How does a binder cover an oily patch when the surface around it is full of charge? That is the problem posed by this site on the Stage 0 sporulation protein A homolog from Tindallia. Methionines and other hydrophobic side chains lie among lysines and acidic residues, so a partner has to bury the former while leaving the latter with water or polar company.

The target sequence, which may be a single domain of the protein, is: MKILIAEDHHPSSYVLKKFLEIYGECTLVENGMDAVNSFLQSLKEGEGFDLICLDILMPKMDGLKTLQSIRKIQEKMKNENKKEPRIIMVTALEETDNIYKAFEEGCDAYLVKPYTKEKLEATLKKLDILPKEST

The starting design, a minibinder of 74 residues, is: SSKSSEKLDKLLDQAQEIQQQFDRAREELEEEEESGGDGDDDEEEDEEELEELMEKFIDKAIEVADEMSKEMKQ

The two are predicted to dock like this:
Amino acid sequence: MKILIAEDHHPSSYVLKKFLEIYGECTLVENGMDAVNSFLQSLKEGEGFDLICLDILMPKMDGLKTLQSIRKIQEKMKNENKKEPRIIMVTALEETDNIYKAFEEGCDAYLVKPYTKEKLEATLKKLDILPKEST
Amino acid sequence: SSKSSEKLDKLLDQAQEIQQQFDRAREELEEEEESGGDGDDDEEEDEEELEELMEKFIDKAIEVADEMSKEMKQ
Repeated sequence: MKILIAEDHHPSSYVLKKFLEIYGECTLVENGMDAVNSFLQSLKEGEGFDLICLDILMPKMDGLKTLQSIRKIQEKMKNENKKEPRIIMVTALEETDNIYKAFEEGCDAYLVKPYTKEKLEATLKKLDILPKEST
Repeated sequence: SSKSSEKLDKLLDQAQEIQQQFDRAREELEEEEESGGDGDDDEEEDEEELEELMEKFIDKAIEVADEMSKEMKQ
């Protein structure tokens, strides 16, 4: 299982990577433009990512714009037997309007920082994402 | 054709070049603000430039996806 993590705050990205390592191989990027480039590269080299975790508050290109771009790229590729990634927003923004906008743009879940390991695991389970060693 | 994956590599490189242009423009904007003195009109035009570069990056990324789709339909 291939996982992309887009988060510019280094301690936050490290913690998330540690939680997700048992699910698959993690690629870490620190902004939205690098996330889009990594997504394109994964489609060129294979079937793409299975899971993408995006912070909204990132420099250069925020996570909502990044989400929108990834879904536009996916739409162009949907007839080419590529994976449709599950996208989780992992962010400090907790206002209802931001949550609704993220779901309108096509995220599958919204996880507000700070979160517990248990809440992350429950979110992943709802999306049918299981640790690679349990399968 | 035998050149299709090379074309895709060039398009990906172009997307990264646009990102570098965005990074340079943003750094120049931050240096200008530290120097001070310029009014809202300059700041508004600089923000438009960054938005245009971001849109150019996104358009190039979609162009990469279009090329991938074309290559895979064979």

Every structure and every effect on binding described here is computed, not measured.

Two binder helices meet the target. On helix 1, L12 rests against target L40 and K44, Q19 hydrogen bonds to target D34 and N37, and F22 lies against target M33 and K60. Helix 2 lays M54, F57, A65 and M68 along a stretch running from target M33 and M61 to target L43 and M77. Each variant makes replacements in the best binder so far, which we call the baseline.

What would you expect D9→Y/F57→W/M68→D to do to the strength of binding, if anything? The prediction is a severe weakening. In the baseline, binder D9 forms a salt bridge with target K44, F57 sits among target M33, V36, N37 and M61, and M68 lies against target L40, L43, K44 and M77. The variant cannot be placed reliably on the target. A carboxylate in the oily surroundings of position 68 is a plausible cause, but the bulkier ring or lost salt bridge could also contribute.

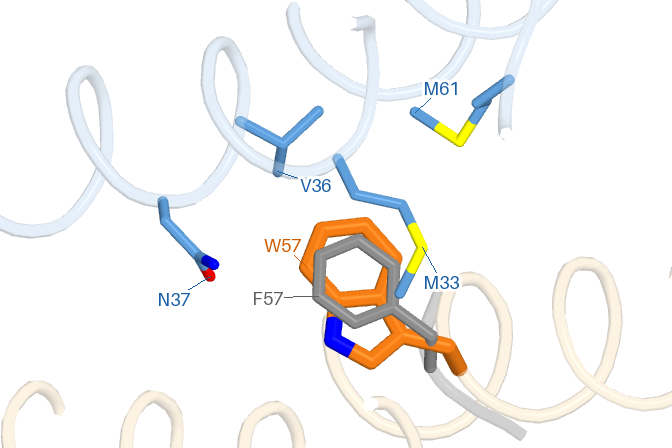
Binder F57→W beside target M33, V36, N37 and M61, with the old side chain in gray, the new one in orange and target residues in blue. These views use one predicted model apiece and draw its polar contacts as dashes; the description keeps to bonds found in a majority of the models.

Does A61→D/M72→V/K73→H weaken binding? Yes, the modelled loss is large, and no trustworthy arrangement of the complex emerges. On helix 2, the original A61 grazes target V36, L40 and I73, M72 reaches target M77, E80 and K82, and K73 only brushes target E80. Aspartate at 61 would probably give up water without finding a polar partner, though its effect cannot be separated from the other replacements.

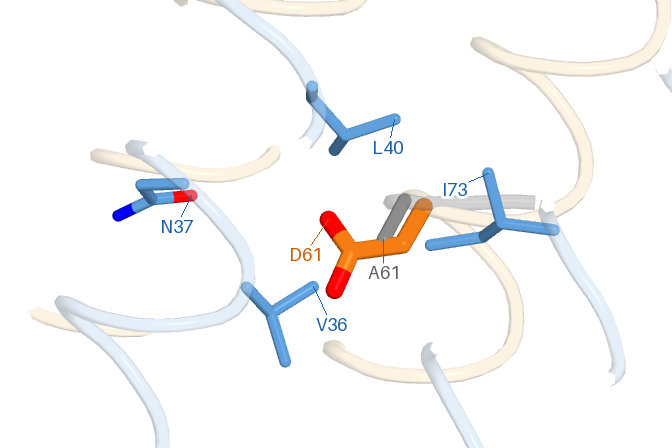
Binder A61→D with target V36, N37, L40 and I73.

What happens to binding if we go with V64→L/A65→F/M68→F? It is predicted to get much weaker. Binder V64 and M68 both touch target L40 in the baseline, while A65 fits against target I73 and K76. All the replacements are hydrophobic but bulkier, so crowding along helix 2 is a reasonable guess, although there is no dependable structure to confirm it.

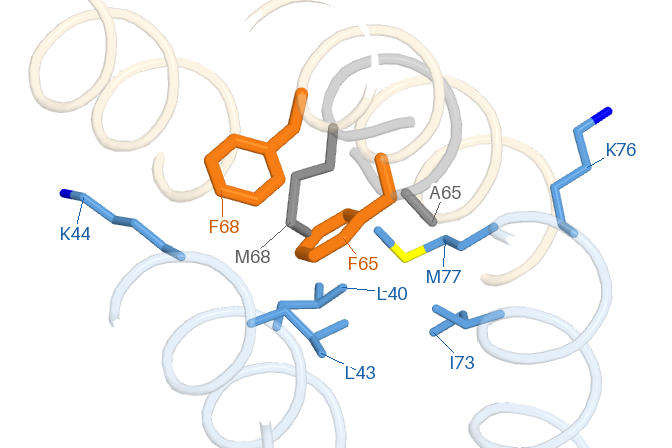
Binder A65→F/M68→F with target L40, L43, K44, I73, K76 and M77.

Is the S69→K variant a stronger binder? No, it is expected to bind about as well, and the baseline stays. The serine on helix 2 hydrogen bonds to target E80, whereas the lysine lies against that glutamate. Opposite charges look attractive, but here one modest interaction may simply replace another.

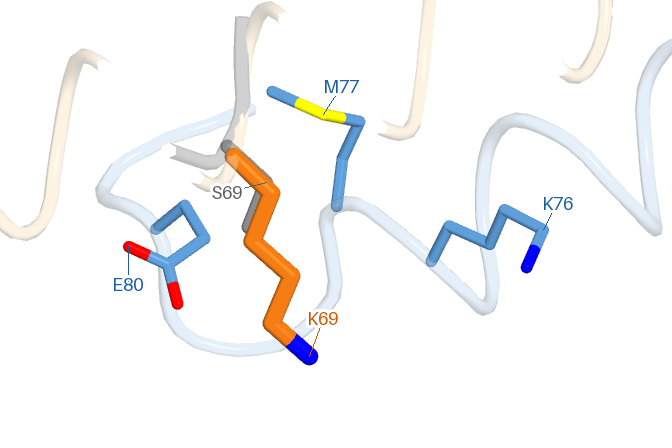
Binder S69→K with target K76, M77 and E80.

How would you expect L12→S/Q16→T/F57→A to affect binding, if at all? It greatly weakens computed binding, leaving the binder's placement uncertain. Binder Q16 has only a glancing contact with target N37 to lose, but L12 covers target L40 and K44, and F57 covers the patch around target M33 and V36. Shrinking both hydrophobic side chains probably removes buried surface from both helices at once.

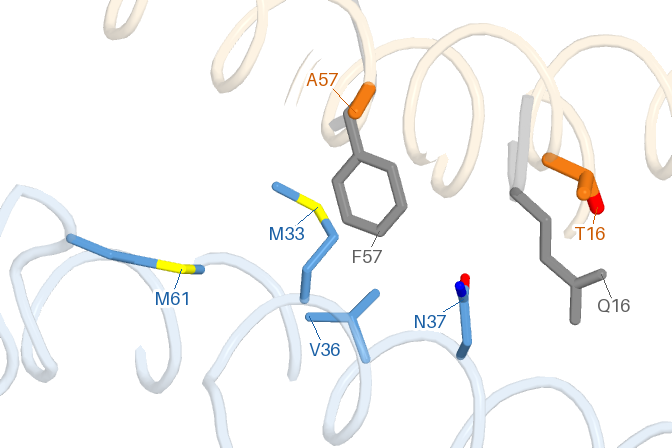
Binder F57→A/Q16→T with target M33, V36, N37 and M61.

Does Q20→R/R26→W/S69→K weaken binding? No, it strengthens predicted binding, and this variant becomes the baseline. Binder position 20 has no lasting target contact before or after. At position 26 on helix 1, an arginine that skims target P59 and K60 gives way to a tryptophan resting on K60, while binder K69 again lies against target E80. An aromatic ring suits the hydrocarbon stem of a lysine, and S69→K alone changes little, so W26 is a plausible contributor, though no variant isolates it.

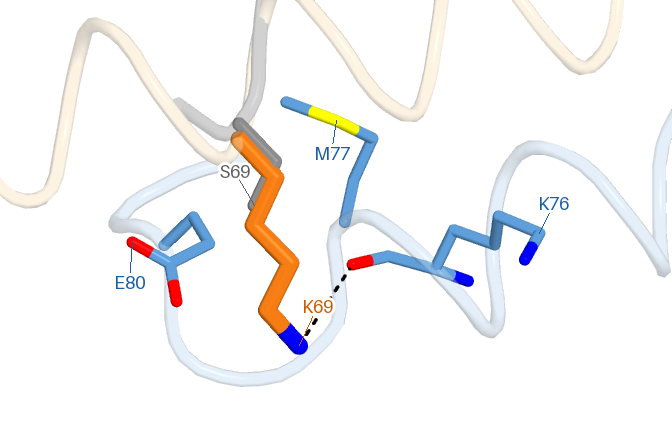
The binder's S69→K replacement beside target K76, M77 and E80.

What happens if we go with M54→S/D66→E/K69→W? Modelled binding gets weaker. On helix 2, M54 touches target M33, M61 and K65, whereas serine offers just a hydrogen bond to K65. Binder E66 preserves the salt bridge to target K76, and position 69 shifts from target E80 to N79. Binder I58 gains contact with target S69, but F57 loses target M61. Thinner cover over the target methionines may explain the decline.

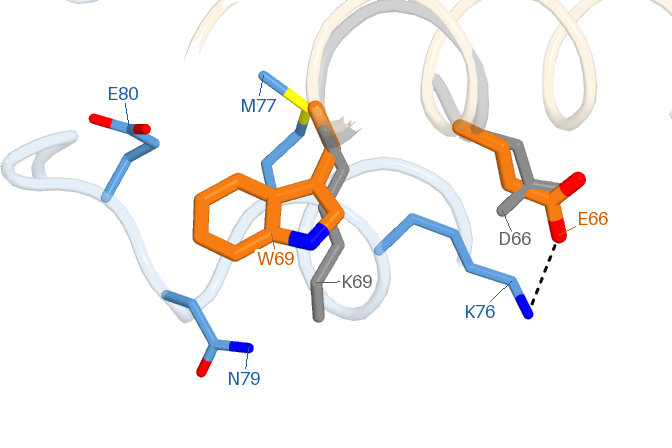
Binder K69→W/D66→E with target K76, M77, N79 and E80.

Is the L12→E/E55→D/A61→W variant a stronger binder? No, it is predicted to be far weaker. Binder position 12 trades contact with target L40 for a salt bridge to K44, while the shorter acid at 55 loses its salt bridge to target K65. The new W61 presses against target V36, N37 and L40, yet binder F57 loses target M61 and binder V64 loses target L40. The large ring may prop the helix away, making its own contacts at its neighbours' expense.

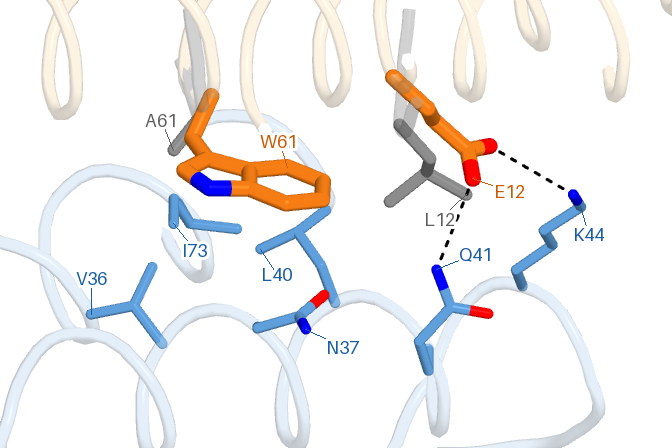
Binder A61→W/L12→E with target V36, N37, L40, Q41, K44 and I73.

What effect, if any, would you expect from L12→N/F22→M/D23→I? Computed binding falls sharply. Binder position 12 gives up target L40 and only skims K44. Methionine at 22 keeps target M33 but loses K60, and isoleucine at 23 touches that lysine without the former salt bridge. On helix 2, M54 also loses target M33 and I58 loses target K65, suggesting that changes to one helix can loosen the other.

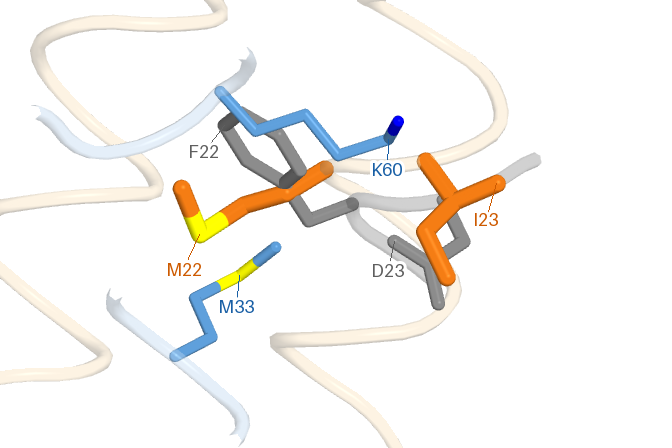
Binder F22→M/D23→I with target M33 and K60.

Does Q19→N/D66→N/K69→E weaken binding? Yes, it is predicted to. The shorter amide at binder position 19 still touches target M33 and bonds to D34, but no longer to N37. Neutral N66 loses the salt bridge to target K76, and E69 puts a negative charge near target E80. Each replacement plausibly worsens the polar match, and their shares are unknown.

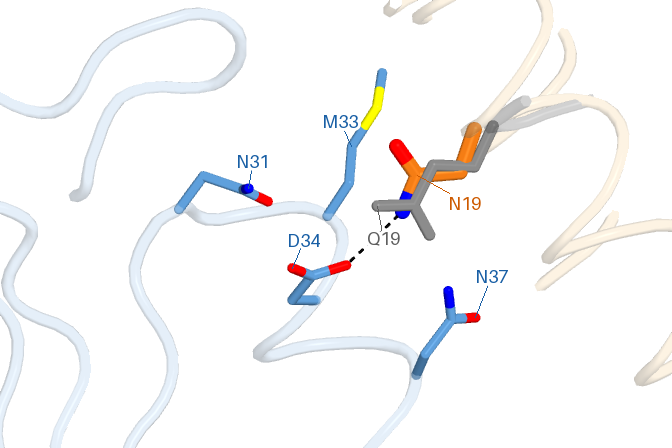
Binder Q19→N with target N31, M33, D34 and N37.

What happens to binding with M68→L? Nothing much in the prediction, so methionine stays. Leucine on helix 2 keeps the contacts with target L43, K44 and M77 while losing L40. A hydrophobic side chain of similar size seems to be enough here.

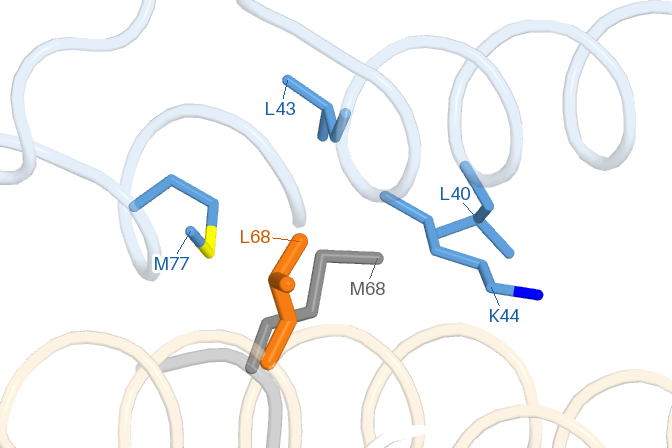
Binder M68→L with target L40, L43, K44 and M77.

Is the A65→F variant a stronger binder? No, its modelled binding is far weaker. In this baseline the alanine nestles against target I73 and M77, and phenylalanine reaches L43 and K76 as well. However, binder L12, M68 and M72 lose target L40, M77 and E80, respectively. The ring appears to act as a wedge where helix 2 needs to come close.

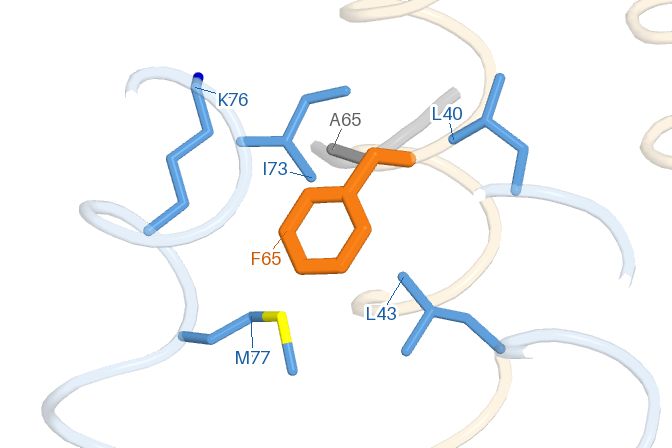
Binder A65→F with target L40, L43, I73, K76 and M77.

What would you expect M54→I to do, if anything? Probably nothing: computed binding is about the same, and the baseline stands. Isoleucine retains target M33 and M61 but loses K65, while binder I58 picks up target S69. Covering the methionines may be the main job of this position.

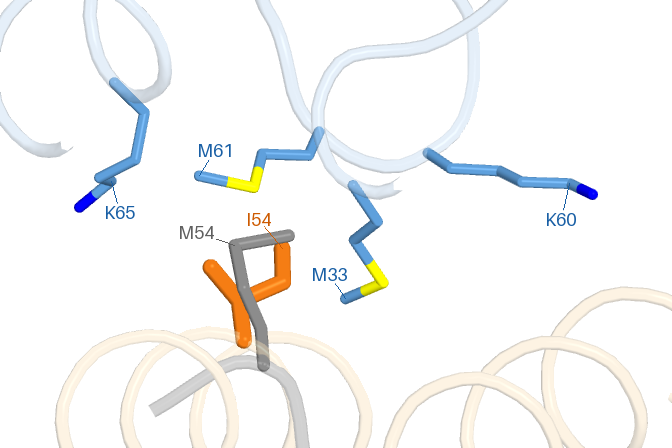
Binder M54→I with target M33, K60, M61 and K65.

Does A65→W weaken binding? Yes, the predicted drop is steep. Alanine fits against target I73 and M77, but with tryptophan there is no convincing bound structure. Together with the phenylalanine result, this suggests that the position has no room for a large ring.

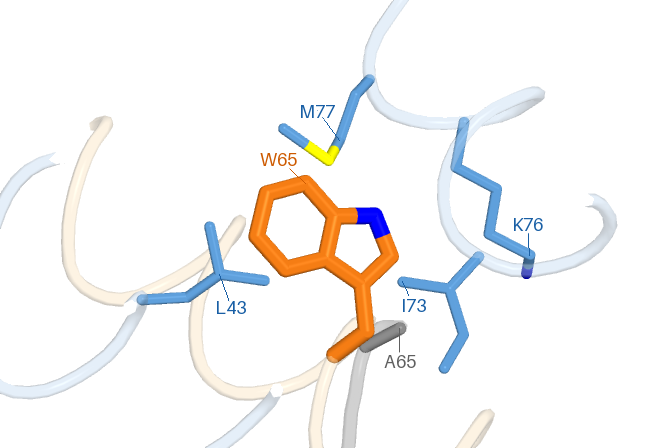
Binder A65→W with target L43, I73, K76 and M77.

What happens if we choose D9→N? Modelled binding is roughly unchanged, and aspartate is retained. Its salt bridge from helix 1 to target K44 becomes a hydrogen bond in the variant. The charge seems to add little, perhaps because water competes for such pairs at the edge of an interface.

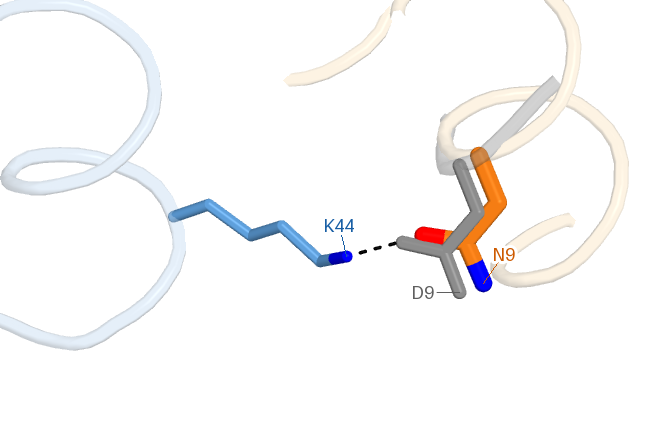
Binder D9→N with target K44.

Is the L8→M variant a stronger binder? No, it is predicted to bind about as well, and it is not carried forward. Both side chains lean on target K44 from early in helix 1, so the more flexible methionine apparently finds nothing extra to hold.

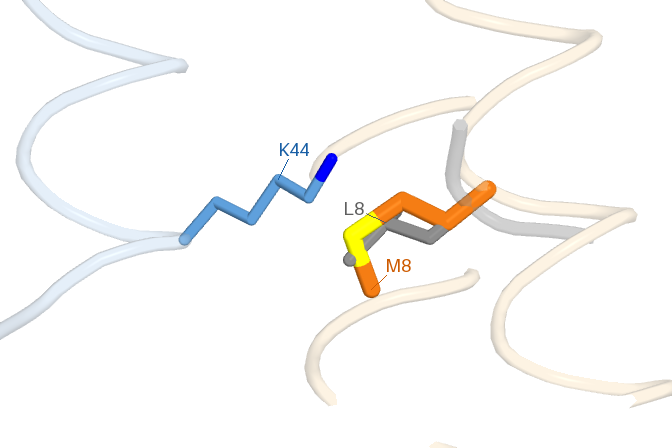
Binder L8→M with target K44.

How would you expect A15→K to change binding, if at all? It strengthens predicted binding and becomes the new baseline. The alanine on helix 1 hardly reaches target N37, whereas lysine hydrogen bonds to it and lies against target L40. Binder M72 also gains target M77, although D9 loses its salt bridge to target K44, and L12 and M68 lose target L40. Lysine seems to suit this spot because its stem can cover the leucine while its tip meets the polar amide.

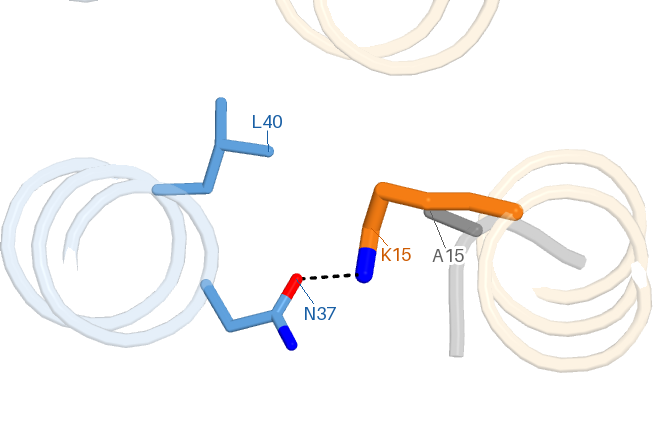
Binder A15→K with target N37 and L40.

Does M54→L weaken binding? No, computed binding looks unaffected, and methionine remains. Like isoleucine, leucine keeps target M33 and M61 and lets go of K65, supporting the idea that hydrophobic cover matters more here than exact shape.

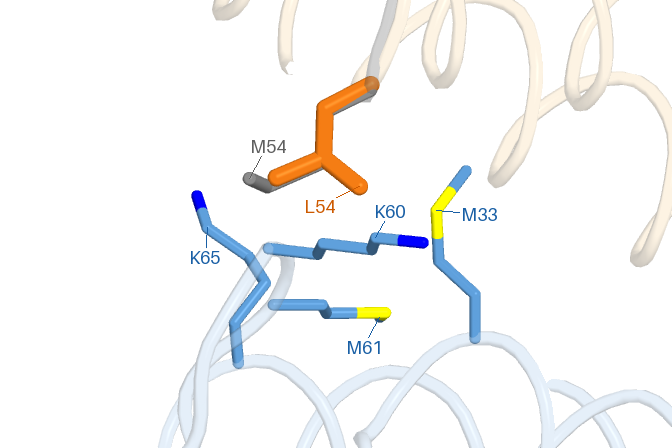
Binder M54→L with target M33, K60, M61 and K65.

The best design overall carries A15→K/Q20→R/R26→W/S69→K. It is predicted to bind far better than the starting design, with a confidently modelled interface.

Its sequence is: SSKSSEKLDKLLDQKQEIQRQFDRAWEELEEEEESGGDGDDDEEEDEEELEELMEKFIDKAIEVADEMKKEMKQ

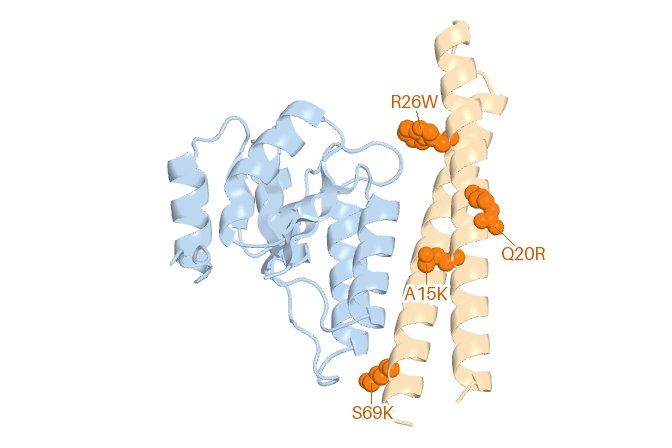
The whole final complex, with the target in pale blue, the binder in pale orange and the side chains that differ from the start as orange spheres.

For this target, the predictions favor a close-fitting hydrophobic face. Binder F22, M54, F57 and I58 cover the region around target M33 and M61, while L12, V64, M68 and M72 cover the region of target L40, K44 and M77. Methionine, isoleucine or leucine serves at binder position 54, and methionine or leucine at 68. Position 65 does best with alanine among the residues tried, and 61 probably needs to stay small too.

Around that face, the predictions favor side chains long enough to reach their partners: binder K15 for target N37 and L40, Q19 for target D34 and N37, and possibly W26 for target P59 and K60. Acids at binder positions 23, 55 and 66 pair with target K60, K65 and K76, while positions 8 and 9 accept conservative changes. The clearest thing to avoid is a large aromatic ring at 65. Variants with several replacements also argue, less directly, against acids at 61, 68 or 69, polar residues at 12 or 54, and a smaller or larger side chain in place of F57.